Side-chain changes in a nanobody against a Nocardiaceae nucleotidyltransferase family protein

The target was a nucleotidyltransferase family protein from Nocardiaceae: MTVGHRSAVVLAAGDSRRLGVPKQLLPYRETTLLGATLDMVRSCGFDQIVMTLGKDAEAVRDQVDLAGLDAIEVEDSGSGCGSSLRSAVAAVDRRAGGLVLFLGDQPGIATSTVRRLLTQAEDGEGTSAQIVVTRYRGHAGHPFWLDRSVFPAVIRLRGDKGLWKLIASGRFGTATLEVDTAVPPDVDTWDDYLDLLSAAPT

The starting nanobody, numbered sequentially like the target, was: EVQLVESGGGLVQPGGSLRLSCAASGYTYTFLVMGWYRQAPGKGREFVAAITLLGITDYADSVKGRFTISRDNSKNTVYLQMNSLRAEDTAVYYCAAASRDRKQSEYWGQGTQVTVSS

This is the structural model for those sequences.
């Protein structure tokens, strides 16, 4: 099956730190939290990976292998993910029919989930589905599919509105991908990070 | 029972060098992050440098190029090599470490005085 250009967007512009270390650079297994997330994303066969970086862009470029990625530095990263997503969407290749959205702190996303998401989005089941949300036993999480038809709305977002507010507006057809596992952890707190470390496979 | 003990502080002339050390005792695992903060009189505690378990470093802009952080994971010890010292570097320097222990995830030392004066 020959499909169009597949683009991923990884949001990694957050300002979170622990003892002065950017969250993206915290240790995870034998690499950084962001590095492990990018390893997962790279394994999914995307033609383009767009990544946003914030205040810590220099440190991230120095410490994380960004070869082959379209890294975009976002000046107003502290005001929320809306600014990052707007910048990233503008960089998505014109050949792509949409994008798959990832957070930079979720190395636990299964590649099989990403492939199922792409299959559902590309098969066109339900012609009204412009957004596909992954749902893990009743909890919405990443990755998301955003059809290209959604991009004009994302580009027009002002302030920190976030994708969830856009979905809640009801302006776009939305479907779910049901996944029968616990939601892959993201890292908002130190306890979240420790949970991620203790869950690492042997 | 976990203790972080700084050493190596003192009085030094502008342009001089000091090497700070911080040794941990009572912790059986390697710390995820170790670092240095400082506090000058009448000011808040500010970040100086940090180093992760994997050797990834980050520095405050004011010390980049002059200070080098390193660690010895086998000894749970962190070092700060301070070169080209300036009067504005005068402060109490505190060692900090982030652990895997959910009961206490951060440990702080008592601090060591660094004074840069002619």
């Amino acid at each position: 099956m020959t499909v169009g250009h597949r683009s991923a967007v990884v949001l990694a512009a957050g300002d979170s730190r622990r003892l002065g270390v950017p969250k993206q650079l915290l240790p995870y297994r034998e690499t950084t939290l962001l590095g492990a997330t990018l390893d997962m994303v790279r394994s999914c066969g995307f033609d383009q990976i767009v990544m946003t970086l914030g205040k810590d862009a220099e440190a991230v470029r120095d410490q994380v292998d960004l070869a082959g990625l379209d890294a975009i530095e976002v000046e107003d990263s502290g005001s929320g993910c809306g600014s990052s997503l707007r910048s990233a969407v503008a960089a998505v290749d014109r050949r792509a029919g949409g994008l798959v959205l990832f957070l930079g702190d979720q190395p636990g996303i299964a590649t099989s989930t990403v492939r199922r998401l792409l299959t559902q989005a590309e098969d066109g089941e339900g012609t009204s589905a412009q957004i596909v949300v992954t749902r893990y036993r009743g909890h919405a999480g990443h990755p998301f599919w955003l059809d290209r038809s959604v991009f004009p709305a994302v580009i027009r977002l002002r302030g920190d509105k976030g994708l969830w507010k856009l979905i809640a507006s009801g302006r776009f057809g939305t479907a779910t991908l049901e996944v029968d596992t616990a939601v892959p952890p993201d890292v908002d707190t130190w306890d979240d990070y420790l949970d991620l470390l203790s869950a690492a496979p042997t | 029972e976990v203790q972080l003990v700084e050493s190596g502080g003192g009085l030094v002339q502008p342009g001089g060098s000091l090497r700070l050390s911080c040794a941990a005792s009572g912790y059986t695992y390697t710390f995820l992050v170790m670092g240095w903060y400082r506090q000058a009189p009448g000011k808040g505690r500010e970040f100086v440098a940090a180093i992760t378990l994997l050797g990834i470093t980050d520095y405050a802009d004011s010390v980049k190029g002059r200070f080098t952080i390193s660690r010895d994971n086998s000894k749970n010890t962190v070092y700060l090599q301070m070169n080209s010292l300036r009067a504005e570097d005068t402060a109490v320097y505190y060692c900090a470490a982030a652990s895997r222990d959910r009961k206490q995830s951060e440990y702080w030392g008592q601090g060591t005085q660094v004074t840069v004066s002619s």

All structures and effects on binding described here were computed, and none was measured.

The first candidate carried V33F/I56V. Binder Val33 in CDR1 had rested on target Val21, and Ile56 in CDR2 on target Leu25 and Gln63. The result was a large predicted loss, with no reliable placement of the nanobody. A phenyl ring may have been too bulky at position 33, although the shortening of Ile56 could also have contributed.

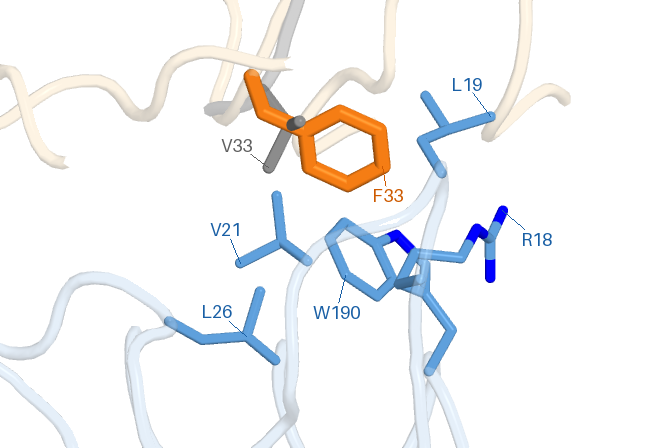
V33F on the earlier pose near target Leu19, Val21 and Trp190, with the old side chain gray, the new one orange and target residues blue. Here and below, any dashes link polar atoms that lie close in one sampled model; the text counts only contacts that most of the models share.

L32Y/A50F/S105E altered all three CDRs. Binder Leu32 had lain against target Trp190 and Leu197, Ala50 had grazed target Leu19 and Val21, and Ser105 had hydrogen-bonded to target Arg18. The candidate scored far below the starting design, and its binding mode was uncertain. The added rings may have crowded the interface, but no single change could be blamed.

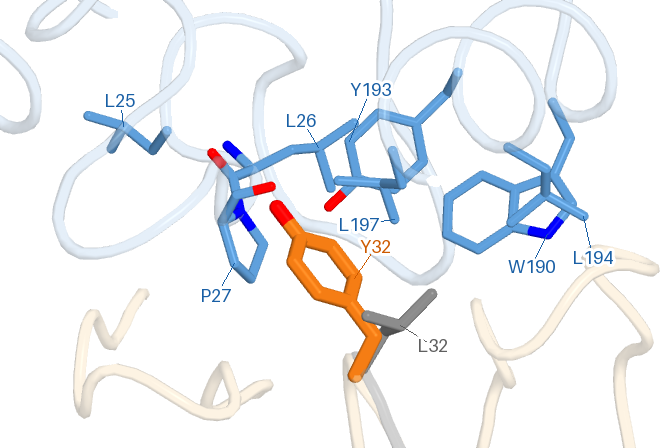
L32Y on the earlier pose near target Trp190, Tyr193 and Leu197.

In V33F/T52A/R100F, binder Val33 had contacted target Val21, Thr52 had contacted target Val21 and Pro27, and Arg100 in CDR3 had only brushed target Leu194 and Leu197. A large predicted loss followed, without a dependable model of the complex. Phe33 was common to this candidate and the first, which supported crowding there without proving it.

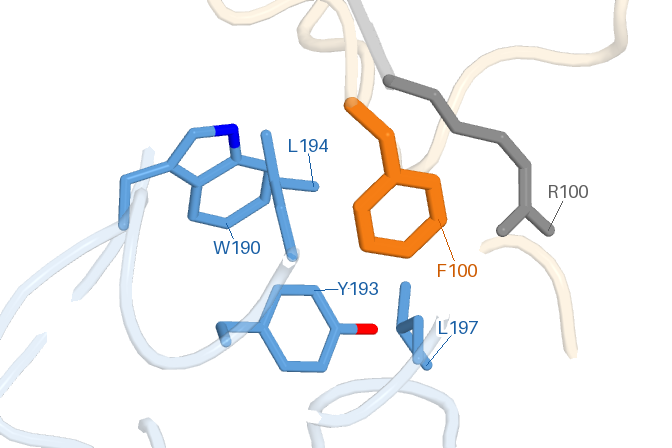
R100F on the earlier pose near target Leu194 and Leu197.

D58Y/S105Y put tyrosines in place of binder Asp58, which had formed a salt bridge with target Arg17, and Ser105, the partner of target Arg18. It scored about level with the starting design and was not kept. Tyr58 lay against target Pro22 and Ala59, while Tyr105 met target Trp190 and hydrogen-bonded to Asp191. Binder Arg102 gained a salt bridge to that aspartate, but binder Glu106 lost its bridge to target Arg18, so the exchanges may have cancelled out.

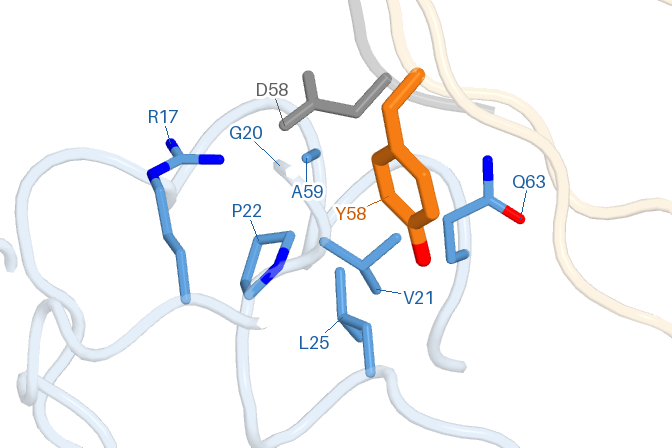
D58Y near target Arg17, Pro22 and Ala59.

A98L/R100G changed CDR3, where Ala98 had sat against target Leu19 and Trp190 and Arg100 had made only glancing contact. The candidate scored far below the starting design and could not be placed with confidence. Glycine may have loosened the loop as it had to accommodate a larger side chain, but the two effects were not separated.

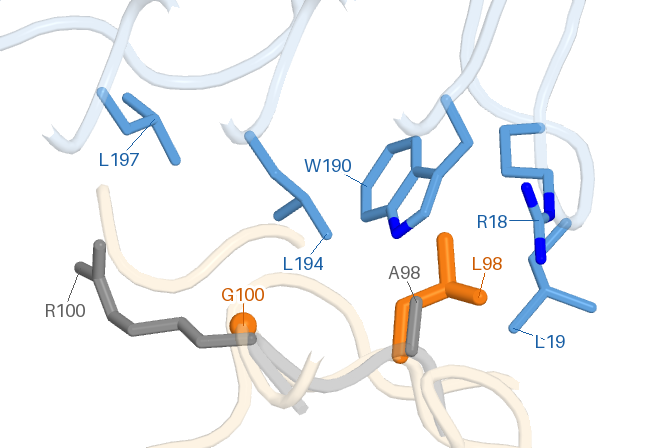
A98L/R100G near target Leu19, Trp190 and Leu194.

R102K/S105F removed the Ser105 hydroxyl that bonded to target Arg18 and replaced binder Arg102, which had contacted target Leu194, hydrogen-bonded to its backbone and paired with target Asp195. The predicted loss was large, and no trustworthy pose emerged. Lysine keeps the charge but lacks arginine's broad hydrogen-bonding group, and phenylalanine offers no hydroxyl, so weaker polar contacts were a possible cause.

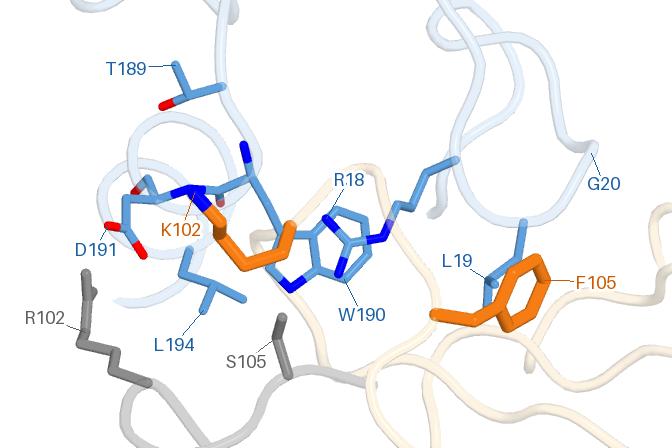
R102K/S105F on the earlier pose near target Arg18, Trp190, Asp191 and Leu194.

L54S/D58T lay within CDR2, where Leu54 had covered target Pro27 and Thr31 and Asp58 had paired with target Arg17. Predicted binding was essentially unchanged, and the starting design stayed. Ser54 made no lasting contact, whereas Thr58 hydrogen-bonded to the backbone of target Gly20. A benefit at one position may have offset a cost at the other.

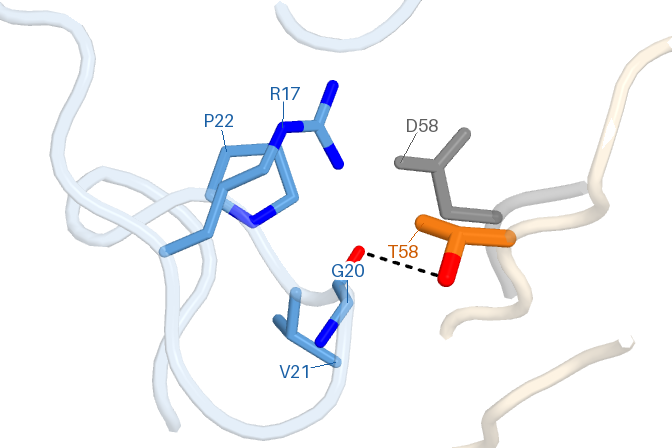
D58T near target Arg17 and Gly20.

L54A/A96T trimmed the same leucine and enlarged binder Ala96, which had touched target Leu19 from the base of CDR3. This candidate fell far below the starting design, with no reliable binding mode. Lost nonpolar contact at position 54 and a branched, polar group beside target Leu19 were both plausible causes.

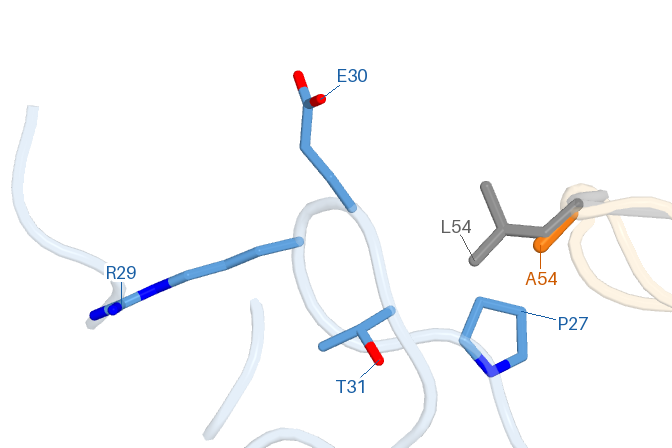
L54A on the earlier pose near target Pro27 and Thr31.

V33A/A50F redistributed bulk around target Val21, which binder Val33 had contacted firmly and Ala50 only lightly. It scored about the same as the starting design and was set aside. Phe50 spread over target Gly20, Val21 and Pro22, while Ala33 scarcely reached Val21. Binder Tyr37 gained a hydrogen bond, but Asp58, Ser99 and Arg102 lost polar contacts. The smaller residue at 33 may have made room for the ring, with no net benefit.

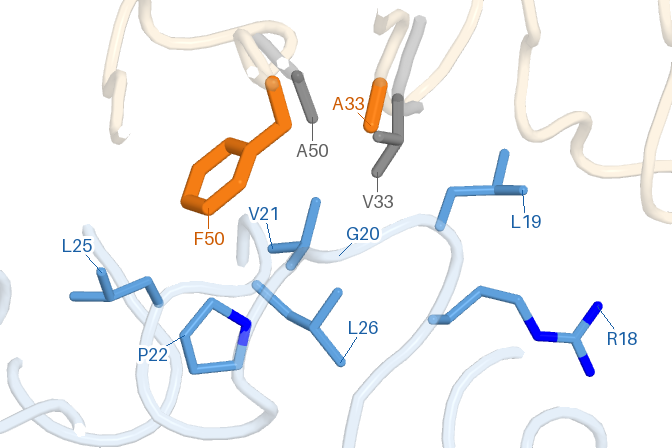
V33A/A50F near target Gly20, Val21 and Pro22.

V33I/S99G lengthened the valine on target Val21 and removed the side chain of binder Ser99, whose backbone had hydrogen-bonded to target Trp190. This gave a predicted gain and became the best design so far. Ile33 reached target Arg18, Leu19 and Trp190 as well as Val21, and Gly99 kept the backbone bond. Isoleucine probably filled spare room without the width of a ring, though glycine may have shared the credit.

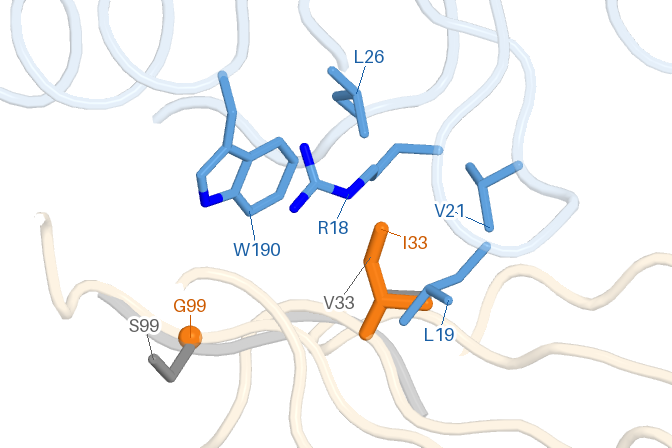
V33I/S99G near target Arg18, Leu19, Val21 and Trp190.

R102S/E106D was made on that design, in which Arg102 had contacted target Leu194 and paired with Asp195, and Glu106 had lain along target Arg18 and Leu19, pairing with the arginine. It scored below the best design so far. Ser102 hardly touched target Leu194 and had no salt bridge, while Asp106 kept its own. Binder Ala96, Gly99 and Ser105 also lost contacts, suggesting that the shorter side chains shifted CDR3.

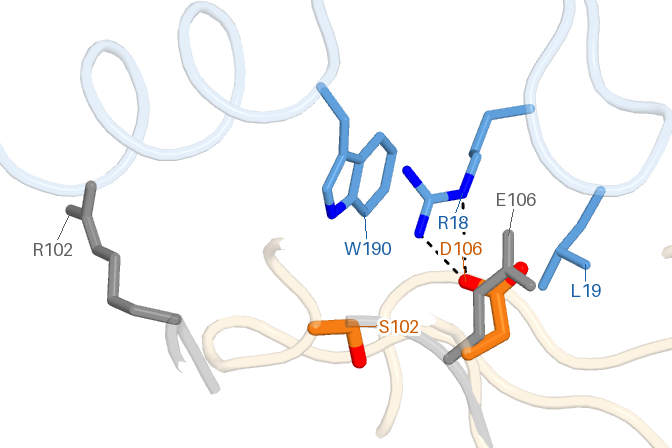
R102S/E106D near target Arg18, Leu19 and Trp190, with the earlier binder laid onto the new pose.

I33V/G99S/R100V reverted binder Ile33, with its reach to target Arg18 and Trp190, and Gly99, with its backbone bond, and replaced Arg100, which had leaned on target Leu194. A large predicted loss resulted. Val33 touched only target Leu19 and Val21, while Ser99 and Val100 preserved their predecessors' contacts. Undoing the earlier gain probably explained part of the loss, and the contacts did not show whether Val100 added to it.

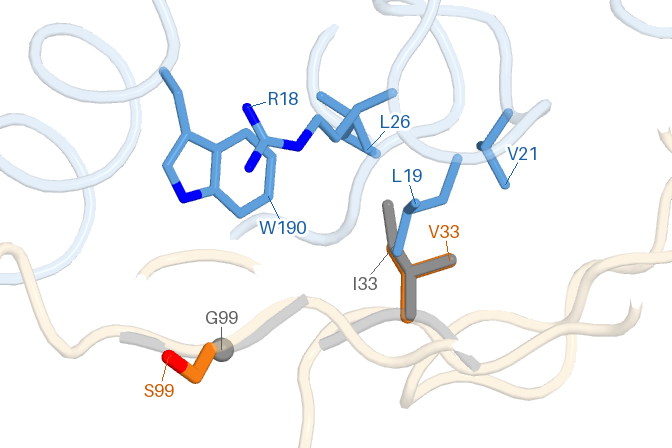
I33V/G99S near target Leu19, Val21 and Trp190.

A98L/K103D enlarged binder Ala98, beside target Leu19 and Trp190, and reversed the charge of Lys103, which had no stable target partner. The candidate scored far below the best design so far. Leu98 added contact with target Arg18, and Asp103 remained unengaged. However, binder Ile33 lost target Arg18 and Trp190, and Gly99 lost its backbone bond, so the leucine may have competed with its neighbors in this setting.

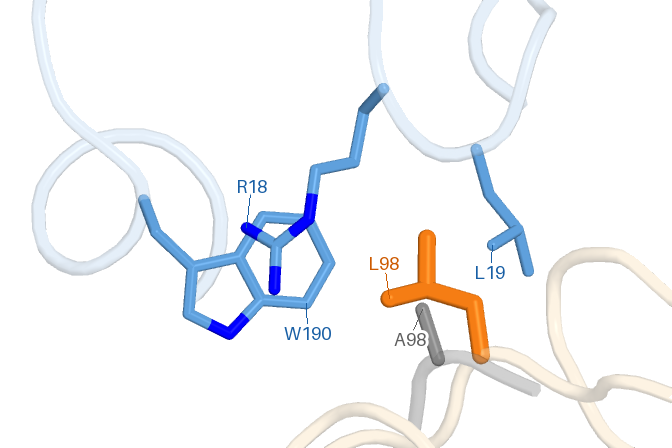
A98L near target Arg18, Leu19 and Trp190.

D58T/A98L/K103D repeated those changes and also replaced binder Asp58, the salt-bridge partner of target Arg17. It scored above the best design so far, and all three changes were carried forward. Thr58 hydrogen-bonded to the backbone of target Gly20 and binder Leu53 gained contact with target Pro27, while the exchanges around Leu98 recurred. Only D58T distinguished this candidate from the previous one, so it accounted for the difference between them, perhaps by anchoring CDR2 on the target loop. Its earlier neutral showing may have reflected the accompanying loss of Leu54.

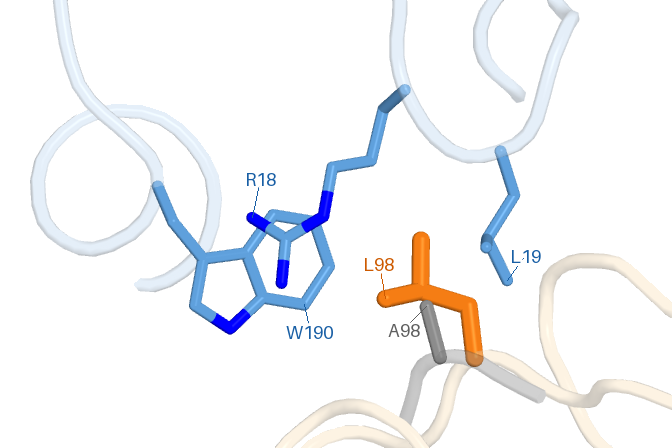
A98L beside target Arg18, Leu19 and Trp190.

R100Y/S105K replaced binder Arg100, now just skimming target Leu194 and Leu197, and Ser105, which had bonded to target Arg18 and touched Trp190. The outcome was a predicted gain, making this the best design so far. Tyr100 was as peripheral as the arginine, Lys105 had no steady partner, and binder Glu106 lost its salt bridge. Binder Ile33, however, regained target Arg18, Leu19 and Trp190. The new residues' own contacts did not explain the gain, which may have come from a reseating of the loops.

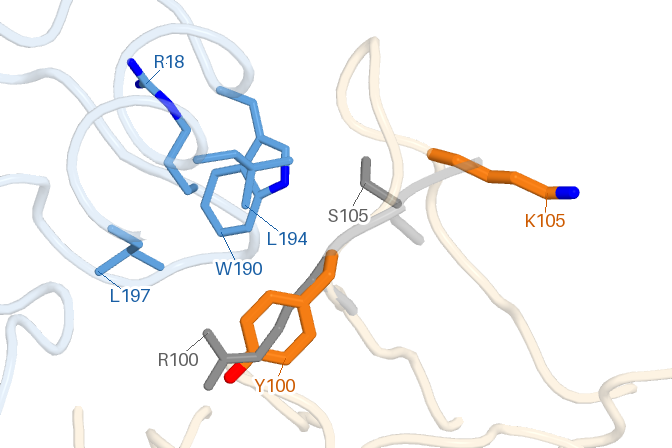
R100Y/S105K near target Arg18, Trp190, Leu194 and Leu197.

T52M/Q104M introduced methionines at binder Thr52, which had rested on target Val21 and Pro27, and Gln104, which had rested on target Trp190. It scored far below the best design so far and yielded no dependable pose. The longer side chain may not have fitted at position 52, although an effect at 104 could not be excluded.

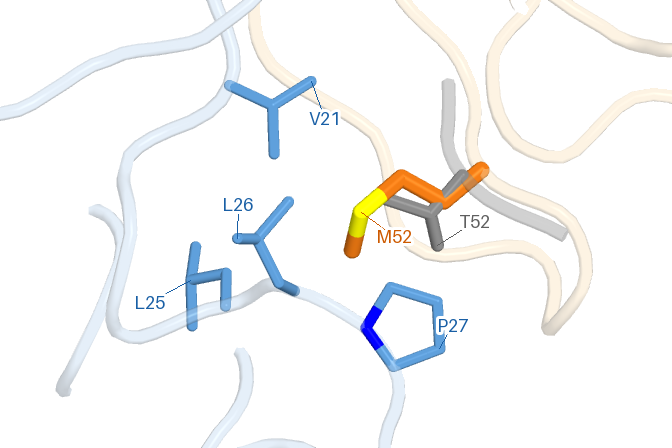
T52M near target Val21 and Pro27.

The best design overall carried V33I/D58T/A98L/S99G/R100Y/K103D/S105K. It scored far above the starting design, and its interface was predicted with confidence. Its sequence was: EVQLVESGGGLVQPGGSLRLSCAASGYTYTFLIMGWYRQAPGKGREFVAAITLLGITTYADSVKGRFTISRDNSKNTVYLQMNSLRAEDTAVYYCAALGYDRDQKEYWGQGTQVTVSS

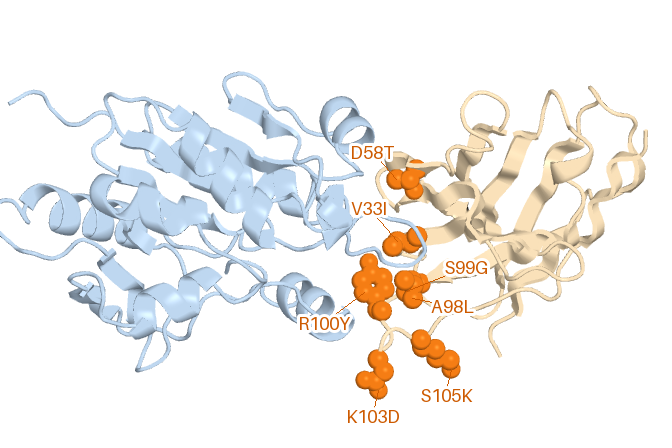
The final complex, with the target pale blue, the binder pale orange and side chains that differ from the start as orange spheres.

Overall, the predictions favored closely fitted nonpolar side chains around target Leu19, Val21 and Trp190. Binder Ile33 and Leu98 filled this region, with Leu32, Tyr37, Phe47, Ala96, Gln104 and Trp108 around them, although Leu98 appeared in a gain only alongside Thr58. In CDR2, the favored design kept compact Thr52 and aliphatic Leu54 on target Pro27, and Ile56 on target Leu25. Its polar anchors included hydrogen bonds from Tyr37 and Thr58 to the backbone of target Gly20, a backbone bond from Gly99 to target Trp190, and salt bridges from Lys64 to target Glu58 and from Arg102 to target Asp195. Binder positions 100 and 105 did not need close target contact.

The predictions disfavored candidates with rings at binder positions 32 or 33, alanine or methionine at 52, threonine at 96, glycine or valine at 100, or a replacement for Arg102. Because each of these came with other changes, they are cautions about combinations and only tentative guides to single residues.